The target was the CRISPR-associated endonuclease Cas2 from Pseudomonadota.

Target sequence: MAALLVTYDLNSPGQRHADLLEFLKKTFAWAKLSESSYAISTNKTPAQVFAQLKPYIDKNDQIYVLTLNRPYIGQGKKAVNDWLEQHL

Starting binder: SLEKKRKVRELGKQFREAAKKVRKVPKLSHLADLLEAQAKLNEGYEPDDEITITLSLEGVPGITASDLKNDPEIRELYEEAVRINEANKKVLQ

Computed backbone of the complex, before any changes:
Amino acid sequence: MAALLVTYDLNSPGQRHADLLEFLKKTFAWAKLSESSYAISTNKTPAQVFAQLKPYIDKNDQIYVLTLNRPYIGQGKKAVNDWLEQHL
Amino acid sequence: SLEKKRKVRELGKQFREAAKKVRKVPKLSHLADLLEAQAKLNEGYEPDDEITITLSLEGVPGITASDLKNDPEIRELYEEAVRINEANKKVLQ
Repeated sequence: MAALLVTYDLNSPGQRHADLLEFLKKTFAWAKLSESSYAISTNKTPAQVFAQLKPYIDKNDQIYVLTLNRPYIGQGKKAVNDWLEQHL
Repeated sequence: SLEKKRKVRELGKQFREAAKKVRKVPKLSHLADLLEAQAKLNEGYEPDDEITITLSLEGVPGITASDLKNDPEIRELYEEAVRINEANKKVLQ
């Protein structure tokens, strides 16, 4: 299992954005870092996750899937910090 | 709570003193940066119902498994940092 960051900037959000989030939350253990950034836990590679997300994004949207590793330092919600402690 | 805030600030001093020791070893500069950053977070800490601070010290660049096995100075500095961080996590619970 690895922790990945899914981060995006959608030019025309709406139903596709809602469907993307529904997919992420249904498919992976997740933590919301911001409205546009989610950490997920998975045994899939960034390329595999990106392929699953591709149907939800348009050609002029921005999206990245990045591996998350320790070390880290931060300030945020306790539940998010606990999630990071458990999954990274 | 005022007691939690006081304890967190005291641990901030410990992070800062550890950072000074670590900074004297050039290859440990990333660890020193993390400890100093954590000291600043602890020193500015205000209790909040939702927001808290966090630090993970695993995988720090510049510290290898061989260093921890074979260099007592590096091992002692790293283990002190870990002990301070574990105490900090306990207070922040």

Every structure and every effect on binding described here came from a prediction model, so each is presumably a reasonable guess, but none was measured.

The first round changed T to N at position 52 and L to I at position 55, both in the binder's strand. T52 had a backbone hydrogen bond with target G76 and lay against target K78, while L55 rested on target I73. The pair was predicted to diminish binding, and the starting design remained the incumbent. N52 kept the G76 bond and added a backbone bond to target N81 but no longer leaned on K78, and I55 still met I73. Either the lost contact or the altered shape at position 55 could have been responsible.

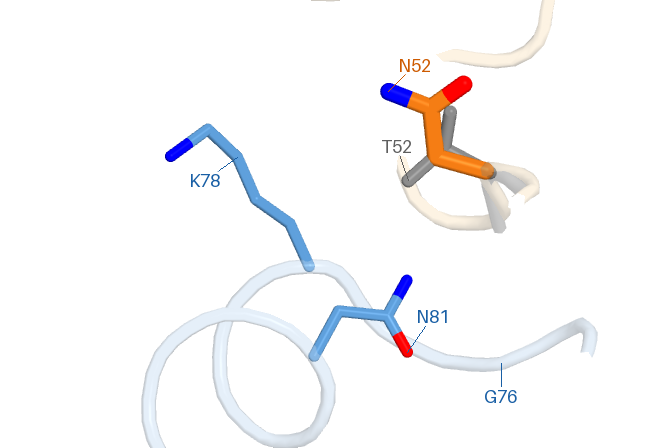
T to N at binder position 52 near target G76, K78 and N81, with the old side chain gray, the new one orange and target residues blue. Each close-up shows one of several predicted models, with close polar atoms joined by dashes; some don't hold up in repeat predictions, and the text doesn't count them.

Next came E to I at position 50 and I to L at position 51. Binder E50, in a loop, had a backbone hydrogen bond with target K78, and I51 lay along target Q75, G76 and K77. Computed binding went down, and neither substitution was kept. I50 preserved the backbone bond and reached K77, while L51 held G76 and K77 but let go of Q75. Leucine favors a strand less than isoleucine does, which may have mattered, as may the loss of an acid near the target's lysines.

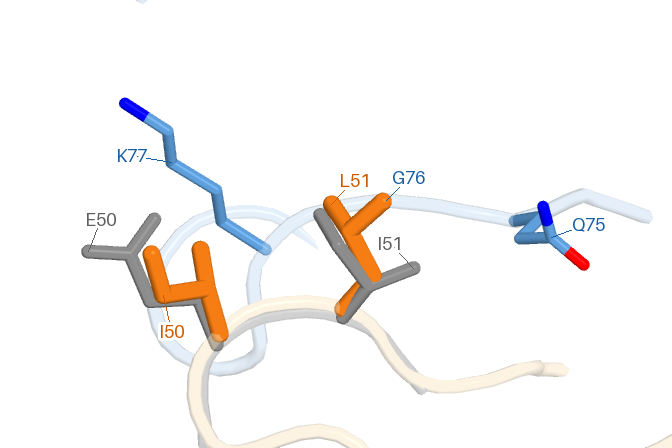
I to L at position 51 and E to I at position 50, with target Q75, G76 and K77.

The following round changed L to F at position 41, where the leucine reached from the binder's second helix to target I73. The result was a much poorer predicted binder and was dropped. F41 lost I73 and only grazed target Q75. The rigid ring probably could not settle into the space that the branched leucine had filled.

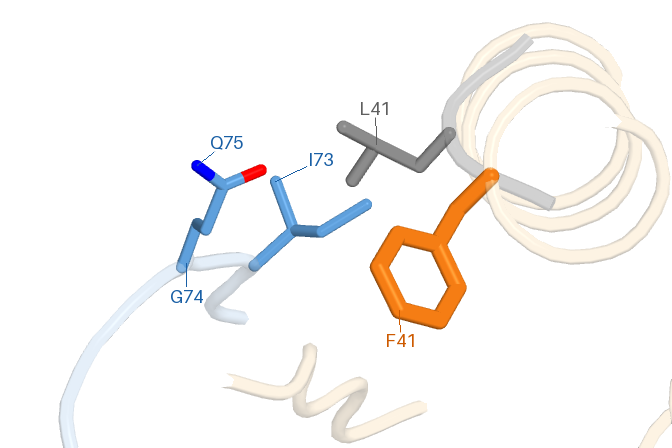
L to F at position 41, with target I73, G74 and Q75.

Then I to A at position 51 was combined with T to K at position 54. Binder I51 had covered target Q75 through K77, and T54 had nestled among target Y72, G74 and N81, pairing its backbone with G74. The modelled interface deteriorated sharply, and the incumbent stayed. The binder could no longer be placed reliably on the target, so there were no new contacts to read. Removing hydrophobic surface and putting a long, charged side chain in a snug site could each have unsettled the strand.

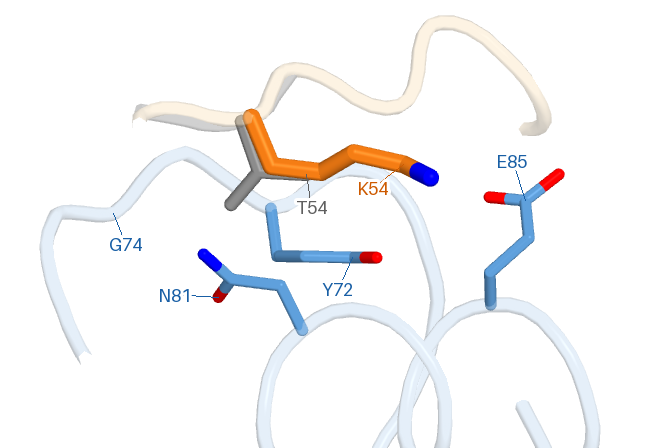
T to K at position 54, with target Y72, G74, N81 and E85.

A charge reversal followed, E to R at position 79 in the binder's fourth helix, where the glutamate had no lasting contact with the target. Computed binding was essentially unchanged, and the substitution was not adopted. The arginine found no steady partner on the target either, so the site was probably too remote for its charge to matter.

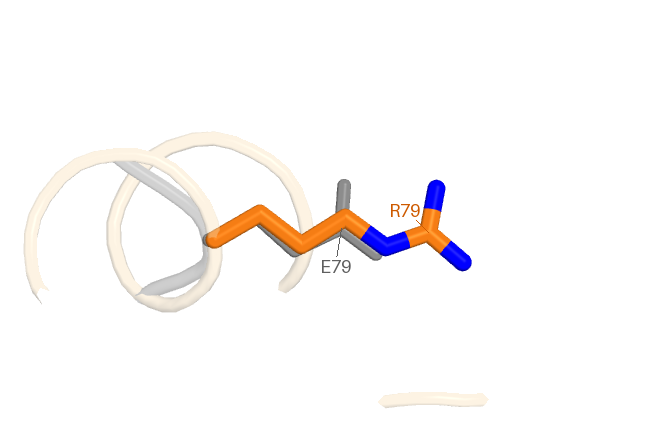
E to R at position 79, with no target residue near enough to be drawn.

The next round changed V to A at position 22, E to D at position 50 and I to W at position 51. Binder V22 had no persistent target contact, E50 bonded through its backbone to target K78, and I51 ran along target Q75, G76 and K77. Together they were predicted to boost binding, and this design became the incumbent. A22 stayed clear of the target, D50 kept the backbone bond, and W51 lay over G76 and K77. Contacts with Q75 fell away at positions 51 and 53, as did the one between binder V60 and target P71. A broad indole can suit the flat surface at a glycine and the aliphatic stem of a lysine, but its share of the gain could not be separated from the others.

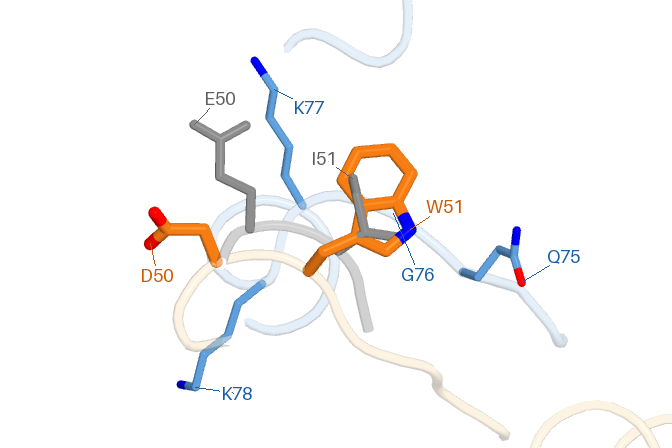
I to W at position 51 and E to D at position 50, with target Q75, G76, K77 and K78.

On that background came A to G at position 37, a helical binder residue that only brushed target I73. The variant was about as good a predicted binder as the incumbent and did not replace it. G37 remained at the fringe of I73, and binder Q38 lost its contact there. Apparently neither that contact nor the alanine's methyl group contributed much.

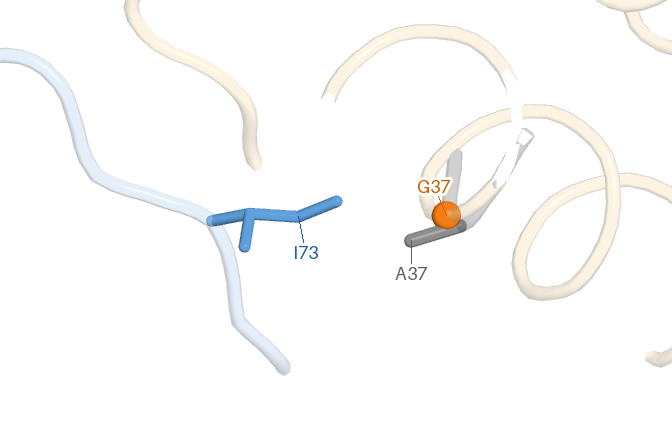
A to G at position 37, with target I73.

Another round changed L to R at position 41, replacing the leucine that rested on target I73. This was expected to hurt binding badly, and the leucine stayed. Yet R41 lay against target I73, G74 and Q75 and formed hydrogen bonds to the G74 backbone and to Q75, although binder Q38 slipped off I73. Those bonds probably could not repay the cost of stripping water from a charged group and losing a compact hydrophobic partner for I73.

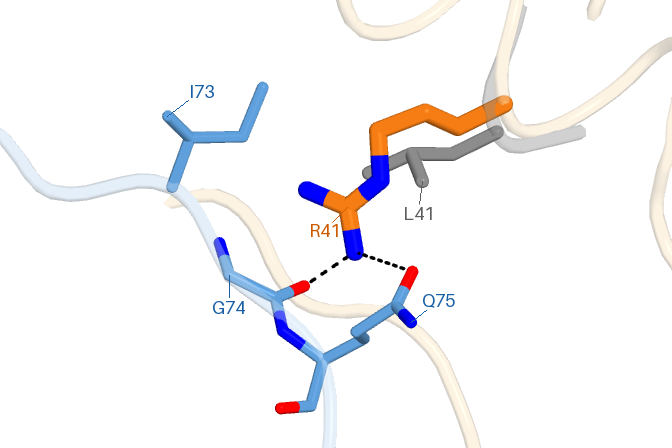
L to R at position 41, with target I73, G74 and Q75.

L to P at position 34 was then paired with L to M at position 55. Binder L34 had bridged target P71 and I73 from the second helix, and L55 had met I73 from the strand. The modelled interface deteriorated, and the pair was set aside. M55 maintained the I73 contact, but P34 hardly reached I73 and lost P71, which binder P61 also released. Proline lacks the amide hydrogen that a helix needs, making it the likelier cause, though it was not tried alone.

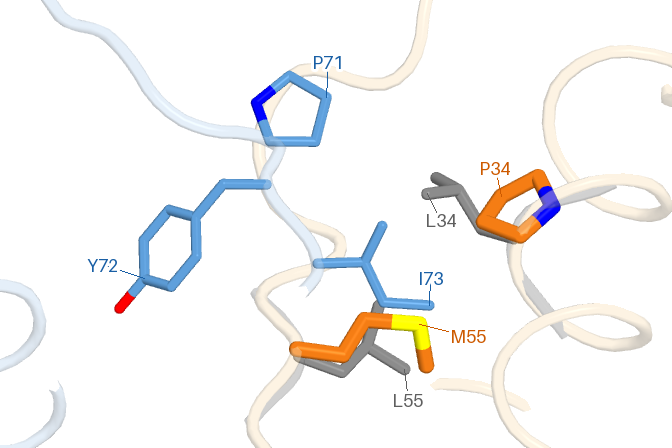
L to M at position 55 and L to P at position 34, with target P71, Y72 and I73.

The next substitution was T to G at position 52. In the incumbent, this threonine leaned on target K78 and made backbone hydrogen bonds with target G76 and N81. Computed binding went up, and the glycine was carried forward. Only the G76 bond remained in this model, but binder D48 gained a backbone hydrogen bond to K78, and binder K4 came close to that same lysine despite their like charges. Removing the side chain may have let the strand and its preceding loop sit more comfortably around K78.

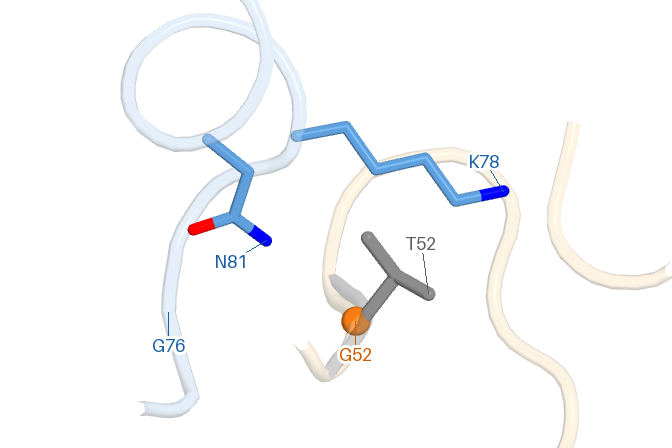
T to G at position 52, with target G76, K78 and N81.

Then came D to P at position 48, the binder loop residue with the new backbone bond to target K78. It gave a poorer predicted binder, so the aspartate was retained. P48 made no stable contact with the target. Proline probably constrained the loop away from its bonding geometry, and it also removed a negative charge near the lysine.

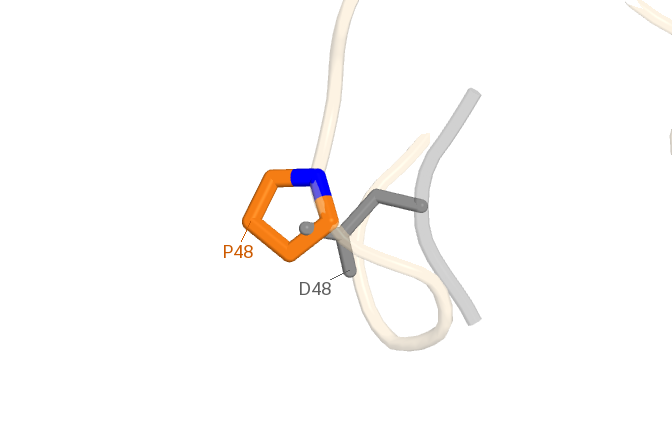
D to P at position 48, with no target residue near enough to be drawn.

The following round changed G to D at position 52, where the glycine paired its backbone with target G76. The substitution was predicted to diminish binding and was not kept. D52 retained that bond, lay against target K78, formed a salt bridge with it and made a backbone bond to target N81. These contacts did not explain the decline. Since glycine had also outdone threonine, open space or backbone freedom may have been worth more here than a side-chain interaction.

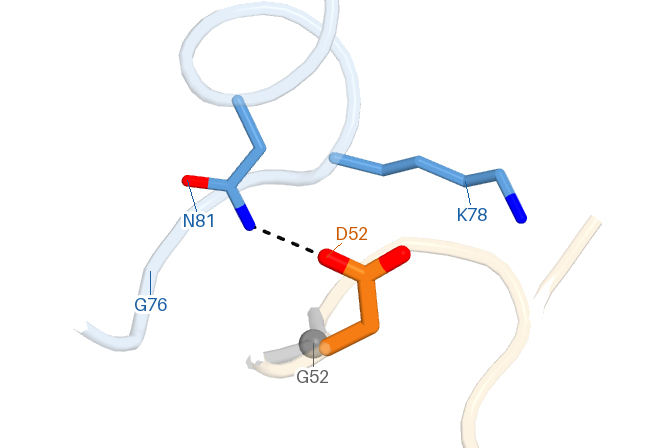
G to D at position 52, with target G76, K78 and N81.

Next, L to A at position 55 accompanied K to Q at position 89. Binder L55 had sat against target I73, and K89, in the fourth helix, had formed a salt bridge with target E85. Computed binding fell steeply, leaving the incumbent in place. A55 still touched I73, Q89 made a hydrogen bond to E85, and binder V60 regained target P71. Both partners were thus retained, but with less hydrophobic bulk at one site and no charge pairing at the other, and either could have been costly.

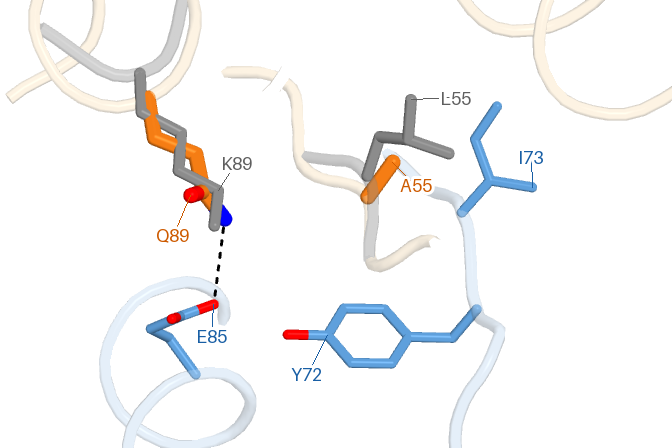
L to A at position 55 and K to Q at position 89, with target Y72, I73 and E85.

One round combined L to Q at position 41, D to Y at position 50 and E to F at position 58. Binder L41 had contacted target I73, D50 had shared a backbone bond with target K78, and E58 had lain against target R70 in a salt bridge. The combination was expected to hurt binding severely and was discarded. Q41 still met I73 and bonded to the backbone of target G74, Y50 kept the K78 bond, and F58 touched R70 without the salt bridge. A polar group beside I73 and the removal of acids facing basic residues were both plausible causes.

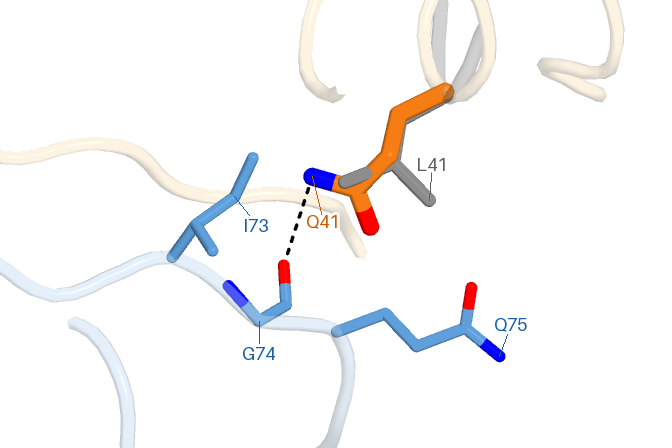
L to Q at position 41, with target I73, G74 and Q75.

The next set was D to I at position 48, I to N at position 53 and E to L at position 58. Binder D48 had its backbone bond to target K78, I53 only skimmed target G74, Q75 and N81, and E58 paired with target R70. The modelled interface deteriorated, and none of these was adopted. I48 lost hold of the target, N53 settled against Q75, and L58 stayed beside R70 with no charge to offer. The lost polar interactions probably outweighed the new contact, though the substitutions could not be judged separately.

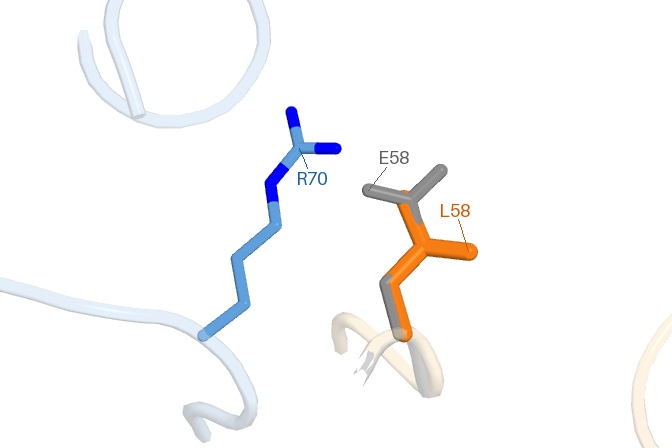
E to L at position 58, with target R70.

A further round changed A to G at position 37, T to E at position 54 and E to H at position 58. Binder A37 was at the margin of target I73, T54 fitted among target Y72, G74 and N81, and E58 formed the salt bridge with target R70. This was a far poorer predicted binder, and the incumbent held. E54 kept the G74 backbone pairing and added a hydrogen bond to Y72, but brought its negative charge close to target E85. H58 touched R70 without a salt bridge, and G37 stayed peripheral while binder Q38 again left I73. The glycine had been neutral earlier, so suspicion fell on the charge changes.

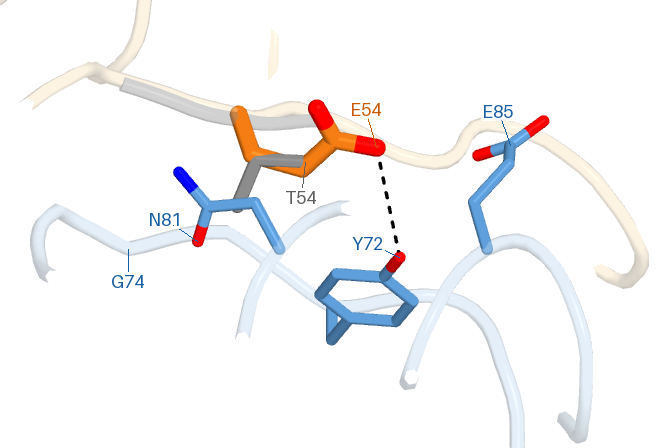
T to E at position 54, with target Y72, G74, N81 and E85.

Then Q to Y at position 38 was tried with L to M at position 55. Both binder residues had contacted target I73, one from the helix and the other from the strand. The modelled interface improved, and this design became the incumbent. Y38 and M55 both lay against I73, and binder V60 recovered its contact with target P71. An aromatic ring and a flexible methionine may have enclosed the isoleucine more completely, although neither was tested alone.

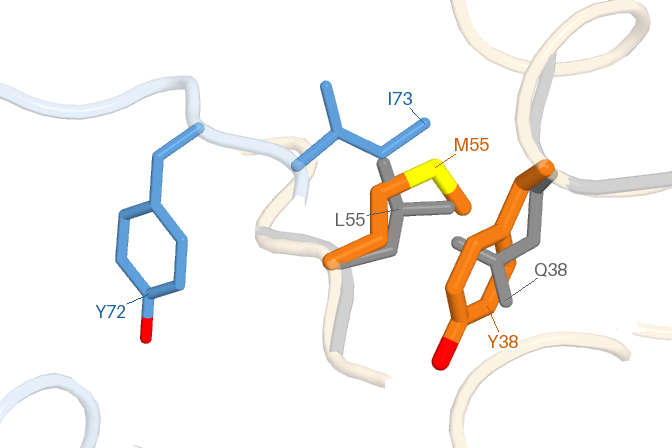
L to M at position 55 and Q to Y at position 38, with target Y72 and I73.

The next round changed E to F at position 58 and Q to F at position 93. Binder E58 was salt-bridged to target R70, and the terminal Q93 had no regular target contact. Computed binding dropped a long way, and both were rejected. F58 remained against R70, while F93 just grazed target K78. Loss of the salt bridge was the more likely cause, since every design without it had fared worse, though always with other substitutions present.

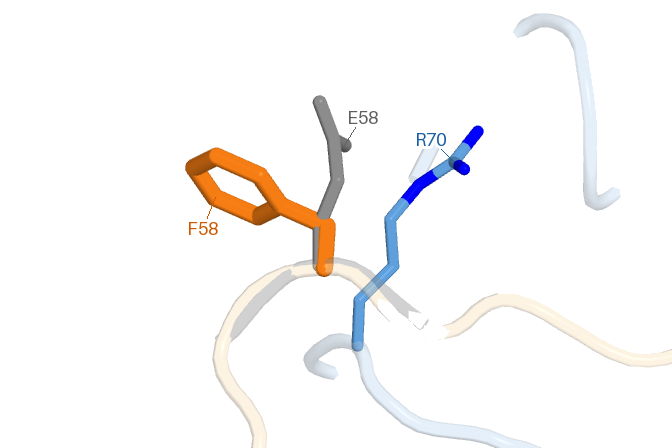
E to F at position 58, with target R70.

L to I at position 34 followed, replacing the binder leucine that spanned target P71 and I73. This was predicted to diminish binding greatly, and the leucine was kept. I34 held P71 but lost I73, and binder V60 and P61 both came off P71. Binder Y38 gained a hydrogen bond to the backbone of target Y72, while binder K89 lay against target E85 and approached the like-charged target R70. Branching closer to the backbone probably shortened the side chain's reach and suited the helix less well, shifting the surrounding interface.

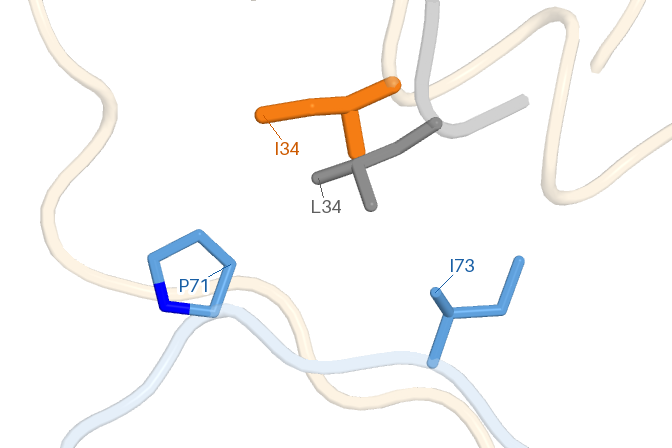
L to I at position 34, with target P71 and I73.

The best design overall carried V to A at position 22, Q to Y at position 38, E to D at position 50, I to W at position 51, T to G at position 52 and L to M at position 55. It was a far better predicted binder than the start, with a confidently modelled interface.

Final binder: SLEKKRKVRELGKQFREAAKKARKVPKLSHLADLLEAYAKLNEGYEPDDDWGITMSLEGVPGITASDLKNDPEIRELYEEAVRINEANKKVLQ

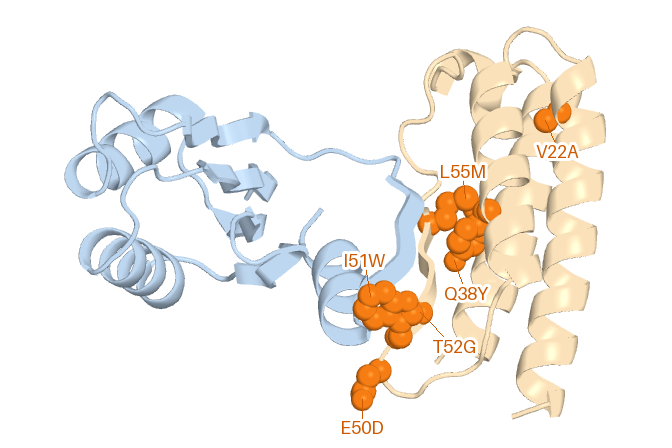
The whole final complex, with the target pale blue, the binder pale orange and the side chains that differ from the start as orange spheres.

For this target, the predictions favored a binder strand paired with the target's strand, with backbone hydrogen bonds from binder G52, T54 and S56 to target G76, G74 and Y72, and from loop residues D48 and D50 to target K78. Glycine did best at position 52. Designs also did better with the small, neutral threonine at 54 and with tryptophan at 51 over target G76 and K77, though neither position was varied alone.

Around target P71 and I73, the predictions favored closely fitted hydrophobic side chains. Leucine at binder positions 34 and 41 had the clearest support, with Y38 and M55 favored as a pair and V60 and P61 covering P71. At the edges, they favored keeping binder E58 opposite target R70 and binder K89 opposite target E85, although that evidence came from combined substitutions.

The predictions argued against aromatic or polar residues at binder position 41, isoleucine at 34 and proline at 34 or 48, and less directly against a charge at 54 or alanine at 51 or 55. Extra hydrogen bonds or salt bridges did not raise computed binding where they displaced a well-fitted leucine or filled the space left by glycine.